# Minibinder variants against an HTH marR-type domain-containing protein

The target is an HTH marR-type domain-containing protein from Bacteroidota.

Target sequence: MPEISASLKMFMNLNIVQTLMVKKFDSRLSIQGISMTDFLILYQLGEAPDEKLRRTDLADKIGLTASGITRVLAPLEKIGLVRREANSRDARVSYVKLSVAGRRVLTEACIIAEEIAGELLTNVNNKRLSELTKALAELGGTIG

Starting binder sequence: SRLRLARRLADAALRRKQQVKARFIRRGGTNPRDAAALQLAGRAYKRYKGRYDRELAAWRRNQ

Folding the sequences together gives this model.
């Protein structure tokens, strides 16, 4: 049987589309010095109360392991887009907080990301976009 | 925090819309790529402005 299942086609195409989108995003945001993963981190922090999240909650929202989130955060902290914030009442709680510079980068990146998404999805009407977004959320997407 | 981010996004989207509009006019006001870009920028601005307006209303209710 040369034809693969619809489920496998969907999985393979999702991977290809993700790769193409990330490539365009990274290309357009190279001046800002951030990747798509960096953008997702900044976005999640910006949406959070007080622009901060526990490191473990951030890892869950991005889909990374504890070591994975630590590795990605280190460069962002080094260039000043995020910072660590300890909880003085409970030393076991460590927050990651969006810096002033991080907020500026996030704001600019969102505008660029809107342009990229609009260009890539020009031929998809809003109703179909909503259906796709819901399906991605059912598969584990944490945005929106 | 949510209100502050929403305002910054709306302001940035407006600046980008005006930038794209200026480019469209500068290139004669007929370039179809610039017209499409202006349409996209306008929609983004309306979305972020709407979000800002909703966040402002919510913030006011909780004062």
């Amino acid at each position: 049987m040369p034809e693969i299942s619809a489920s496998l086609k969907m999985f393979m195409n999702l991977n290809i589309v993700q790769t193409l989108m990330v490539k365009k995003f990274d290309s357009r945001l190279s001046i800002q010095g951030i990747s798509m993963t960096d953008f997702l981190i900044l976005y999640q922090l910006g949406e959070a109360p007080d622009e901060k999240l526990r490191r473990t909650d951030l890892a869950d929202k991005i889909g990374l392991t504890a070591s994975g989130i630590t590795r990605v955060l280190a460069p962002l902290e080094k260039i000043g887009l995020v910072r660590r914030e300890a909880n003085s009442r409970d030393a076991r709680v460590s927050y990651v907080k969006l810096s002033v510079a991080g907020r500026r980068v996030l704001t600019e990146a969102c505008i660029i990301a809107e342009e990229i998404a609009g260009e890539l999805l020009t031929n998809v009407n809003n109703k179909r976009l909503s259906e796709l977004t819901k399906a991605l959320a059912e598969l584990g997407g944490t945005i929106g | 925090s949510r209100l502050r981010l929403a305002r910054r996004l709306a302001d940035a989207a407006l600046r980008r819309k005006q930038q794209v509009k200026a480019r469209f006019i500068r290139r004669g006001g007929t370039n179809p790529r610039d017209a499409a870009a202006l349409q996209l920028a306008g929609r983004a601005y309306k979305r972020y402005k709407g979000r800002y307006d909703r966040e402002l209303a919510a913030w006011r209710r909780n004062q």

All structures and binding outcomes here are predictions, with no experimental measurements behind them.

## Charged residues of binder helix 1

Modeling suggests that with R8K, candidate 1 retains about the affinity of the starting binder. Binder Arg8 rests against target Arg103, bringing like charges together. Lys8 lies against the same residue and is also positive, so the exchange probably alters little. The starting binder remains the parent sequence.

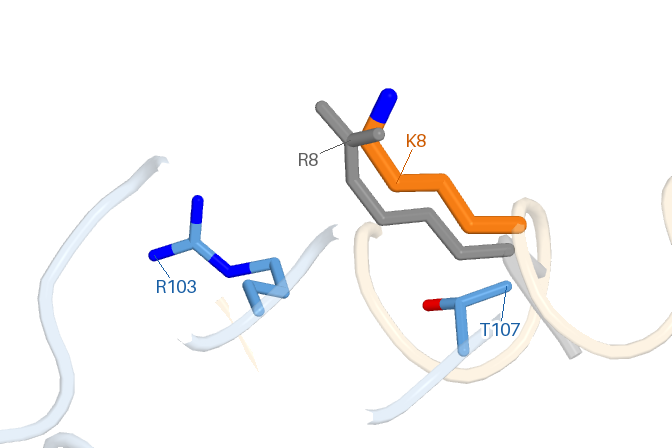
R8K beside target Arg103 and Thr107, with the old side chain in gray, the new one in orange and target residues in blue. Each close-up shows one of several predicted models, with close polar atoms joined by dashes; the text goes by what most predictions agree on, which may be fewer bonds.

Carrying S1R and R16K, candidate 2 is predicted to bind less well than the parent sequence. Before mutation, binder Ser1, in the terminal loop, only grazes target Glu51, while binder Arg16 lies against target Ile111 and Glu115 and forms a salt bridge with the latter. The candidate cannot be placed reliably on the target, so contacts do not show which mutation is responsible. Neither is kept.

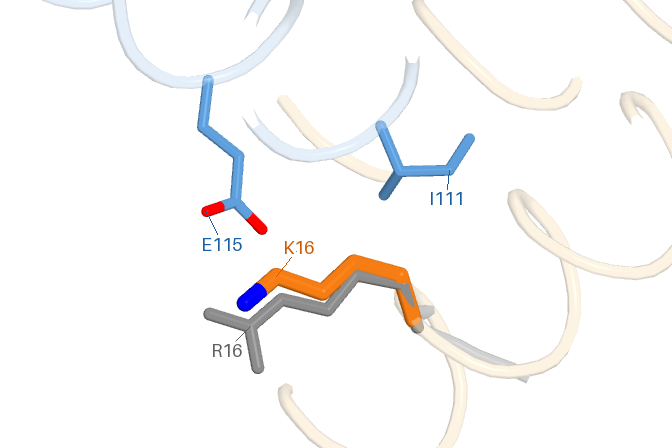
R16K, overlaid on the parent pose, with target Ile111 and Glu115.

## The surface around target Ile111 and Glu115

A44I, in candidate 3, is expected to raise affinity for the target. On binder helix 2, Ala44 contacts target Glu114, whereas Ile44 reaches both Glu114 and Glu115. Binder Leu40 also gains contact with target Glu115, although binder Leu5 loses target Leu106. The larger, branched side chain probably fits more closely against the nonpolar stems of the glutamates. This candidate becomes the parent sequence.

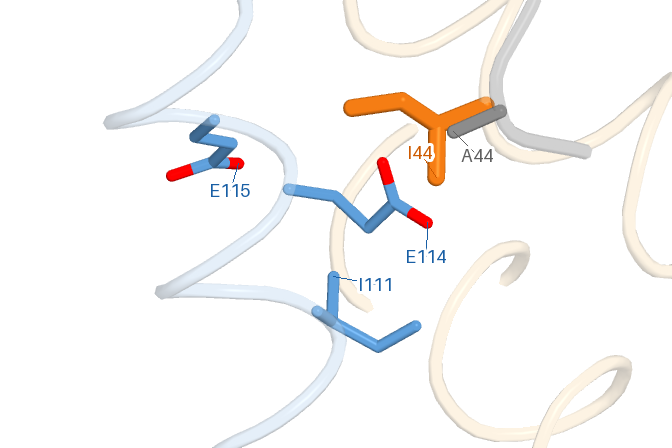
A44I with target Ile111, Glu114 and Glu115.

The predicted outcome of L40S with I44R, in candidate 4, is a large loss of binding. In the parent sequence, binder Leu40 covers target Glu115 and Gly118, and binder Ile44 covers target Glu114 and Glu115. No dependable bound arrangement emerges for the candidate. Replacing both with polar residues plausibly dismantles a nonpolar patch, but the effects cannot be separated, and both mutations are dropped.

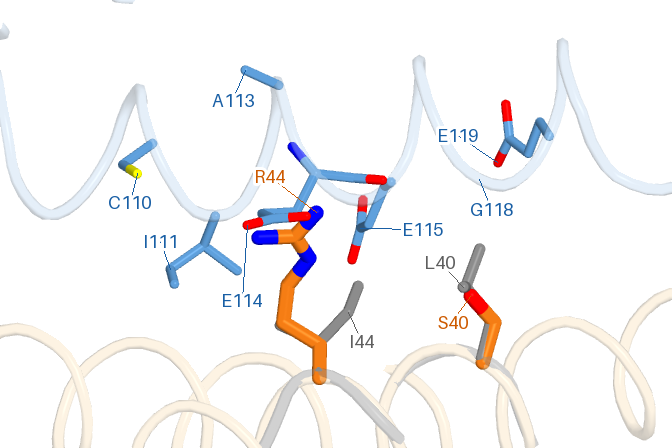
I44R and L40S, overlaid on the parent pose, with target residues including Glu114, Glu115 and Gly118.

Modeling suggests that with A13L and L40N, candidate 5 loses much of its affinity. Binder Ala13, on helix 1, lightly touches target Ile111, and leucine may not fit there. Asparagine, meanwhile, may be a poor substitute for binder Leu40 against target Glu115 and Gly118. The modeled complex is too uncertain to distinguish these explanations, and the parent sequence stands.

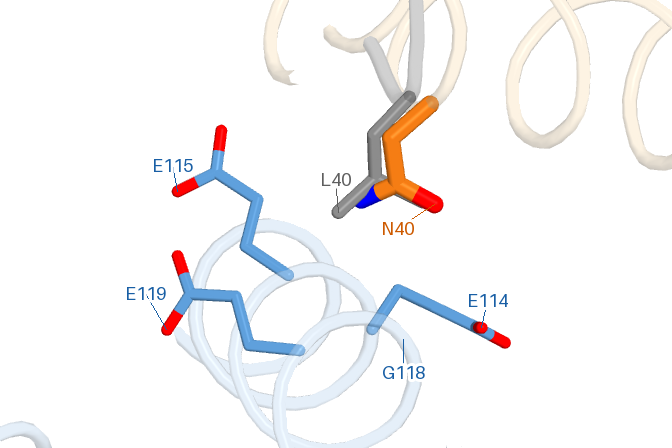
L40N with target Glu114, Glu115, Gly118 and Glu119.

Carrying A13L and R16N, candidate 6 is severely impaired in predicted binding. Its placement on the target is unresolved. Asparagine is short and neutral, so it cannot reproduce the salt bridge from binder Arg16 to target Glu115, and binder Leu13 may again crowd target Ile111. Either could account for the loss, and neither mutation is retained.

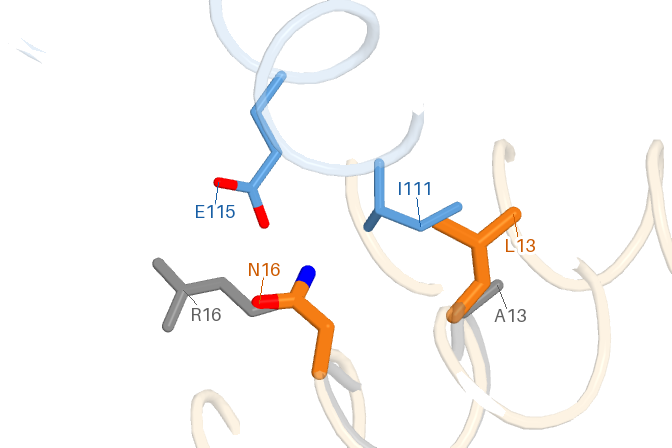
R16N and A13L, overlaid on the parent pose, with target Ile111 and Glu115.

## Along the target helix from Arg103 to Glu115

R4E and R47L together, in candidate 7, are expected to raise affinity. On binder helix 1, Arg4 has no persistent partner, while Glu4 just reaches target Arg103. On binder helix 2, Arg47 forms a salt bridge with target Glu114, which Leu47 only brushes. These contacts do not readily explain the gain, although a negative charge near target Arg103 may help. Both mutations enter the parent sequence, with their separate contributions unknown.

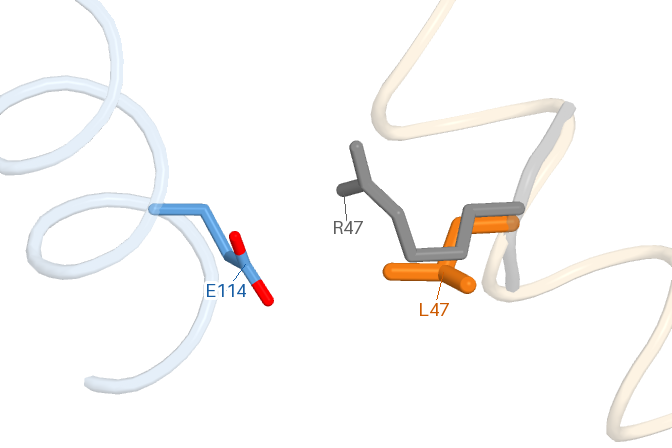
R47L with target Glu114.

For L5W with I44V, in candidate 8, the computed outcome is essentially no change in binding. On binder helix 1, Leu5 contacts target Gly46, whereas Trp5 lies against target Arg103 and Leu106. Binder Val44 keeps target Glu114 but no longer reaches Glu115, and binder Arg8 loses target Thr107. A gain at one site may offset a loss at the other, or both mutations may be neutral. The parent sequence is unchanged.

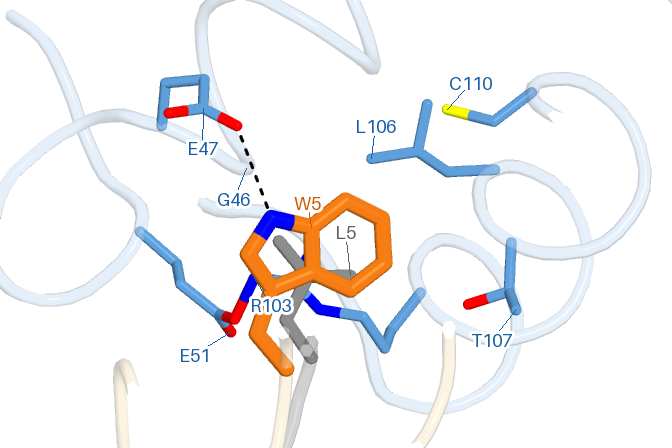
L5W with target residues including Gly46, Arg103 and Leu106.

Modeling suggests that with R8Y and A13F, candidate 9 suffers a large drop in affinity. Binder Tyr8 stays against target Arg103 but lacks the contact that Arg8 makes with target Thr107. Binder Phe13 meets target Cys110, Ile111 and Glu114, far more surface than alanine touches, yet binder Arg16, Leu40 and Ile44 all lose their packing against target Glu115. The phenylalanine ring may wedge the surfaces apart, though R8Y could also contribute. Both mutations are discarded.

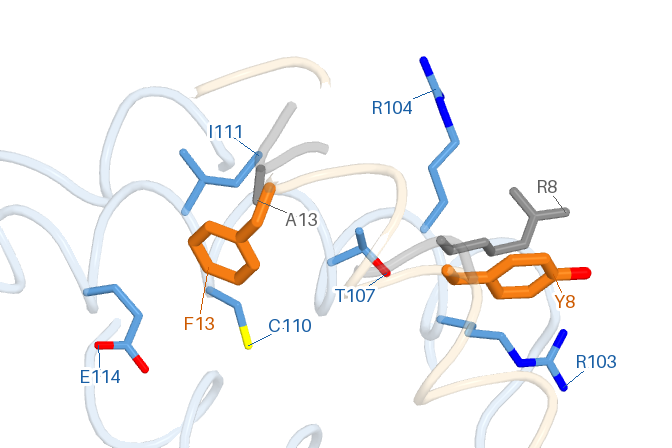
R8Y and A13F with target residues including Arg103, Cys110, Ile111 and Glu114.

Carrying Y48F alone, candidate 10 is predicted to bind far less well than the parent sequence. Tyr48, on binder helix 2, sits against target Ile111 and Glu114 and forms a hydrogen bond with Glu114. Phe48 preserves the packing but lacks the hydroxyl group, which suggests that the hydrogen bond matters considerably in this sequence background. Tyr48 is retained.

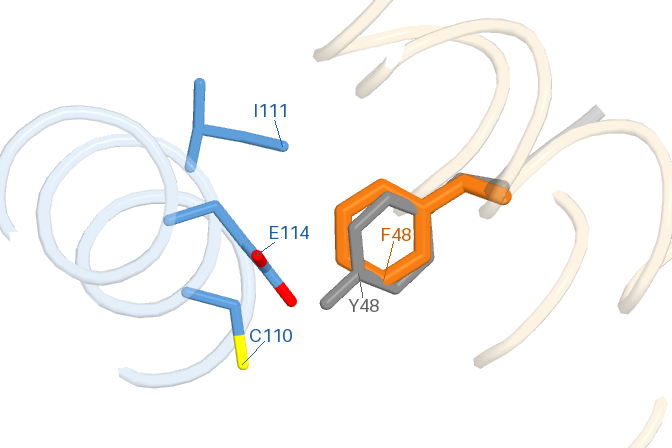
Y48F with target Cys110, Ile111 and Glu114.

R16K on its own, in candidate 11, is expected to lower affinity. Binder Lys16 keeps the contact with target Ile111 and the salt bridge to target Glu115, but loses the close packing that arginine makes against that glutamate. Charge alone therefore seems insufficient, and the broad guanidinium group may supply a better fit. This could also explain the result for candidate 2. Arg16 stays in the parent sequence.

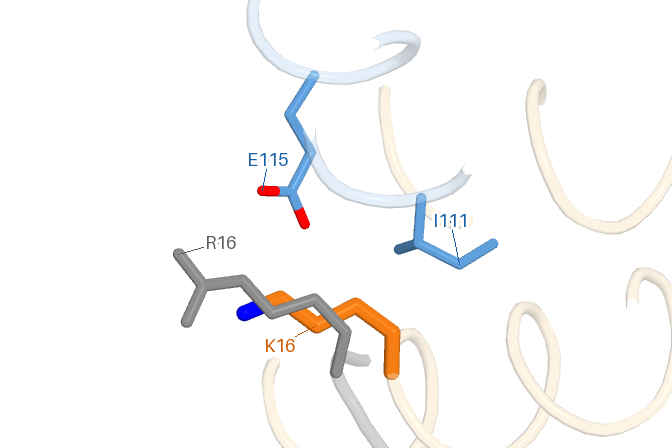
R16K with target Ile111 and Glu115.

The predicted outcome of L5W with R8E, in candidate 12, is a large improvement in binding. Where binder Leu5 contacts only target Gly46, Trp5 nestles among target Tyr43, Gly46, Glu47, Arg103 and Leu106 and forms a hydrogen bond with Thr107. Binder Glu8 replaces a like-charge pairing with a salt bridge to target Arg103, and binder Glu4 now bridges to that arginine too.

Because L5W brings no net predicted gain alongside I44V, the charge reversal may drive this result or help the indole ring settle, but R8E is never examined alone. Both mutations pass into the parent sequence.

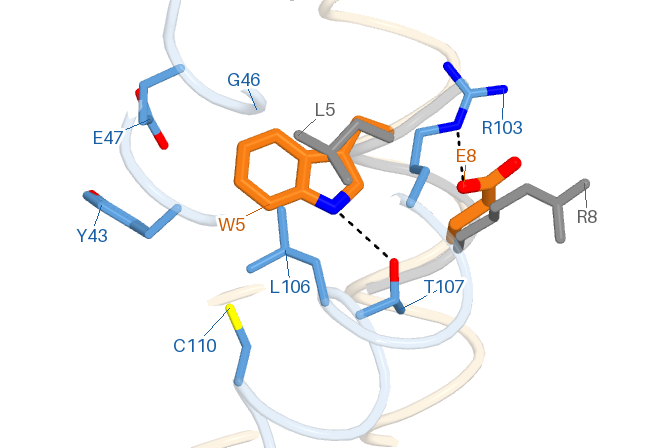
L5W and R8E with target residues including Tyr43, Gly46, Glu47, Arg103, Leu106 and Thr107.

## Margins and center of the interface

Modeling suggests that with L40R and Y48F, candidate 13 roughly retains its affinity. Binder Arg40 keeps the contacts of leucine with target Glu115 and Gly118 and extends to Glu119. Binder Phe48 again loses the hydrogen bond to target Glu114, while binder Leu47 now rests against that residue. Given the predicted cost of Y48F in candidate 10, an arginine beside acidic residues may compensate, or the remodeled helix 1 contacts may make the hydroxyl less important. Neither mutation is adopted.

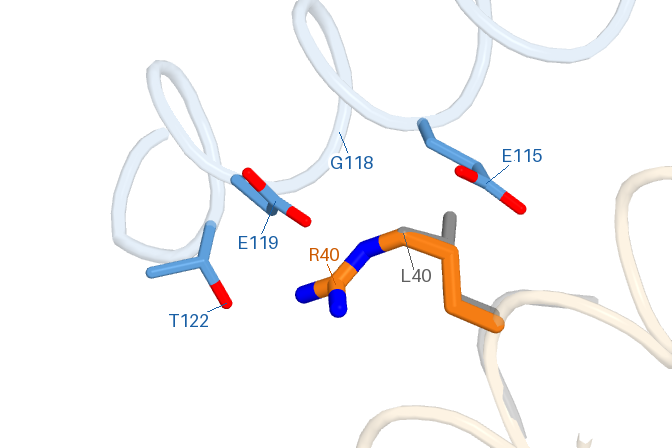
L40R with target Glu115, Gly118, Glu119 and Thr122.

Carrying E4Y and R51K, candidate 14 is strongly impaired in computed binding. Binder Tyr4 leans on target Arg103 but cannot form the salt bridge made by Glu4. On binder helix 2, Arg51 pairs with target Glu47, whereas Lys51 has no lasting partner. Binder Trp5 also shifts toward target Glu51 and Leu98, giving up Tyr43, Glu47 and the hydrogen bond to Thr107. The lost salt bridges may help hold the tryptophan in place, though their roles are not separated. The parent sequence is kept.

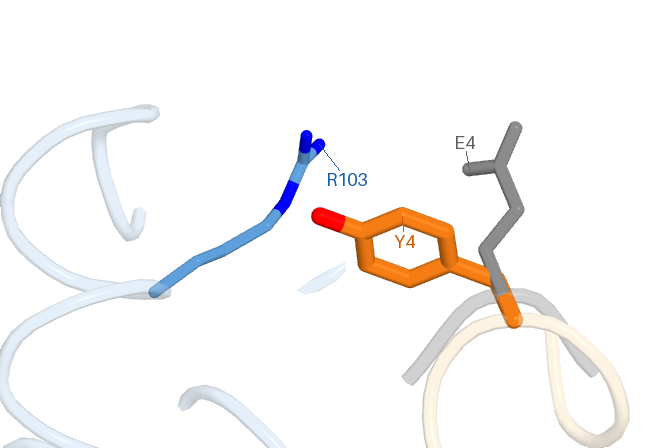
E4Y with target Arg103.

I25E, in candidate 15, is expected to leave affinity about the same. Neither isoleucine nor glutamate at this position on binder helix 1 makes sustained contact with the target, which probably explains the tolerance. The mutation is not carried forward.

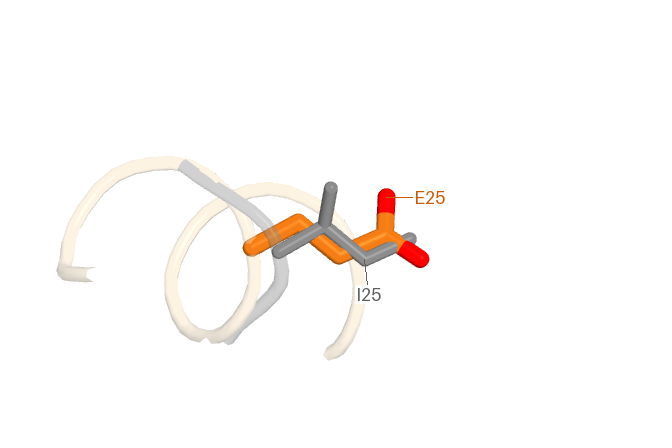
I25E, with no target residue near enough to be drawn.

For A13R, in candidate 16, the modeled outcome is a large loss of binding. Binder Ala13 only skims target Ile111, and with arginine in its place no reliable complex is obtained. Every candidate with a larger residue here, whether leucine, phenylalanine or arginine, fares far worse, which points to a lack of room, although only arginine is examined alone. Ala13 is retained.

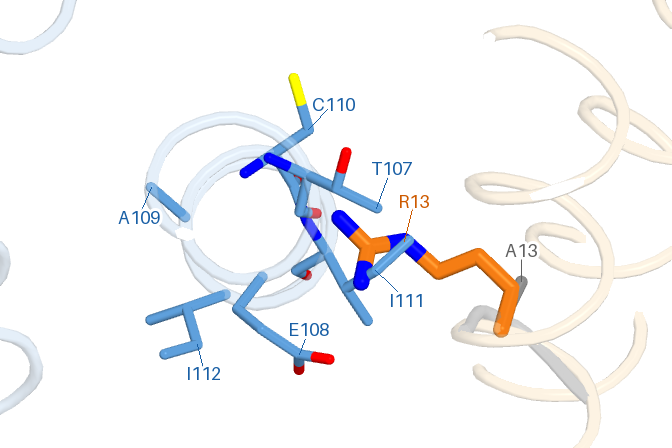
A13R, overlaid on the parent pose, with target residues Thr107 through Ile112.

## The interface as a whole

The best design overall is candidate 12, which carries R4E, L5W, R8E, A44I and R47L. It is predicted to bind far better than the starting binder, and its interface is modeled with confidence.

Final binder sequence: SRLEWARELADAALRRKQQVKARFIRRGGTNPRDAAALQLAGRIYKLYKGRYDRELAAWRRNQ

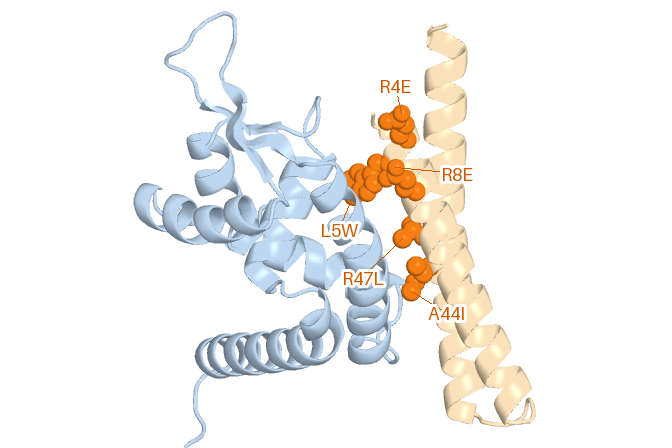
The final complex, with the target in pale blue, the binder in pale orange and side chains that differ from the start as orange spheres.

On binder helix 1, the predictions favor glutamates at positions 4 and 8 to pair with target Arg103, together with Trp5 to fill the site bounded by target Tyr43, Gly46, Leu106 and Thr107. They also favor a small residue at binder position 13, and arginine over lysine at position 16, facing target Glu115. Binder Leu9 and Ala12 cover the stretch from target Thr107 to Ile111, and binder Arg15 pairs with target Glu108, but these positions are never varied.

On binder helix 2, the predictions favor isoleucine over alanine at position 44, against target Glu114 and Glu115, and tyrosine at position 48 for its hydrogen bond to target Glu114. Paired mutations point more tentatively to a side chain with a substantial aliphatic portion at binder position 40, and to binder Arg51 opposite target Glu47. The salt bridge from binder position 47 appears dispensable.

The predictions disfavor bulk at binder position 13, shorter replacements for Arg16, and loss of the Tyr48 hydroxyl on its own. On the weaker evidence of combined mutations, they also argue against short polar residues at binder position 40, positive charges facing target Arg103, and removal of the salt bridges around binder Trp5.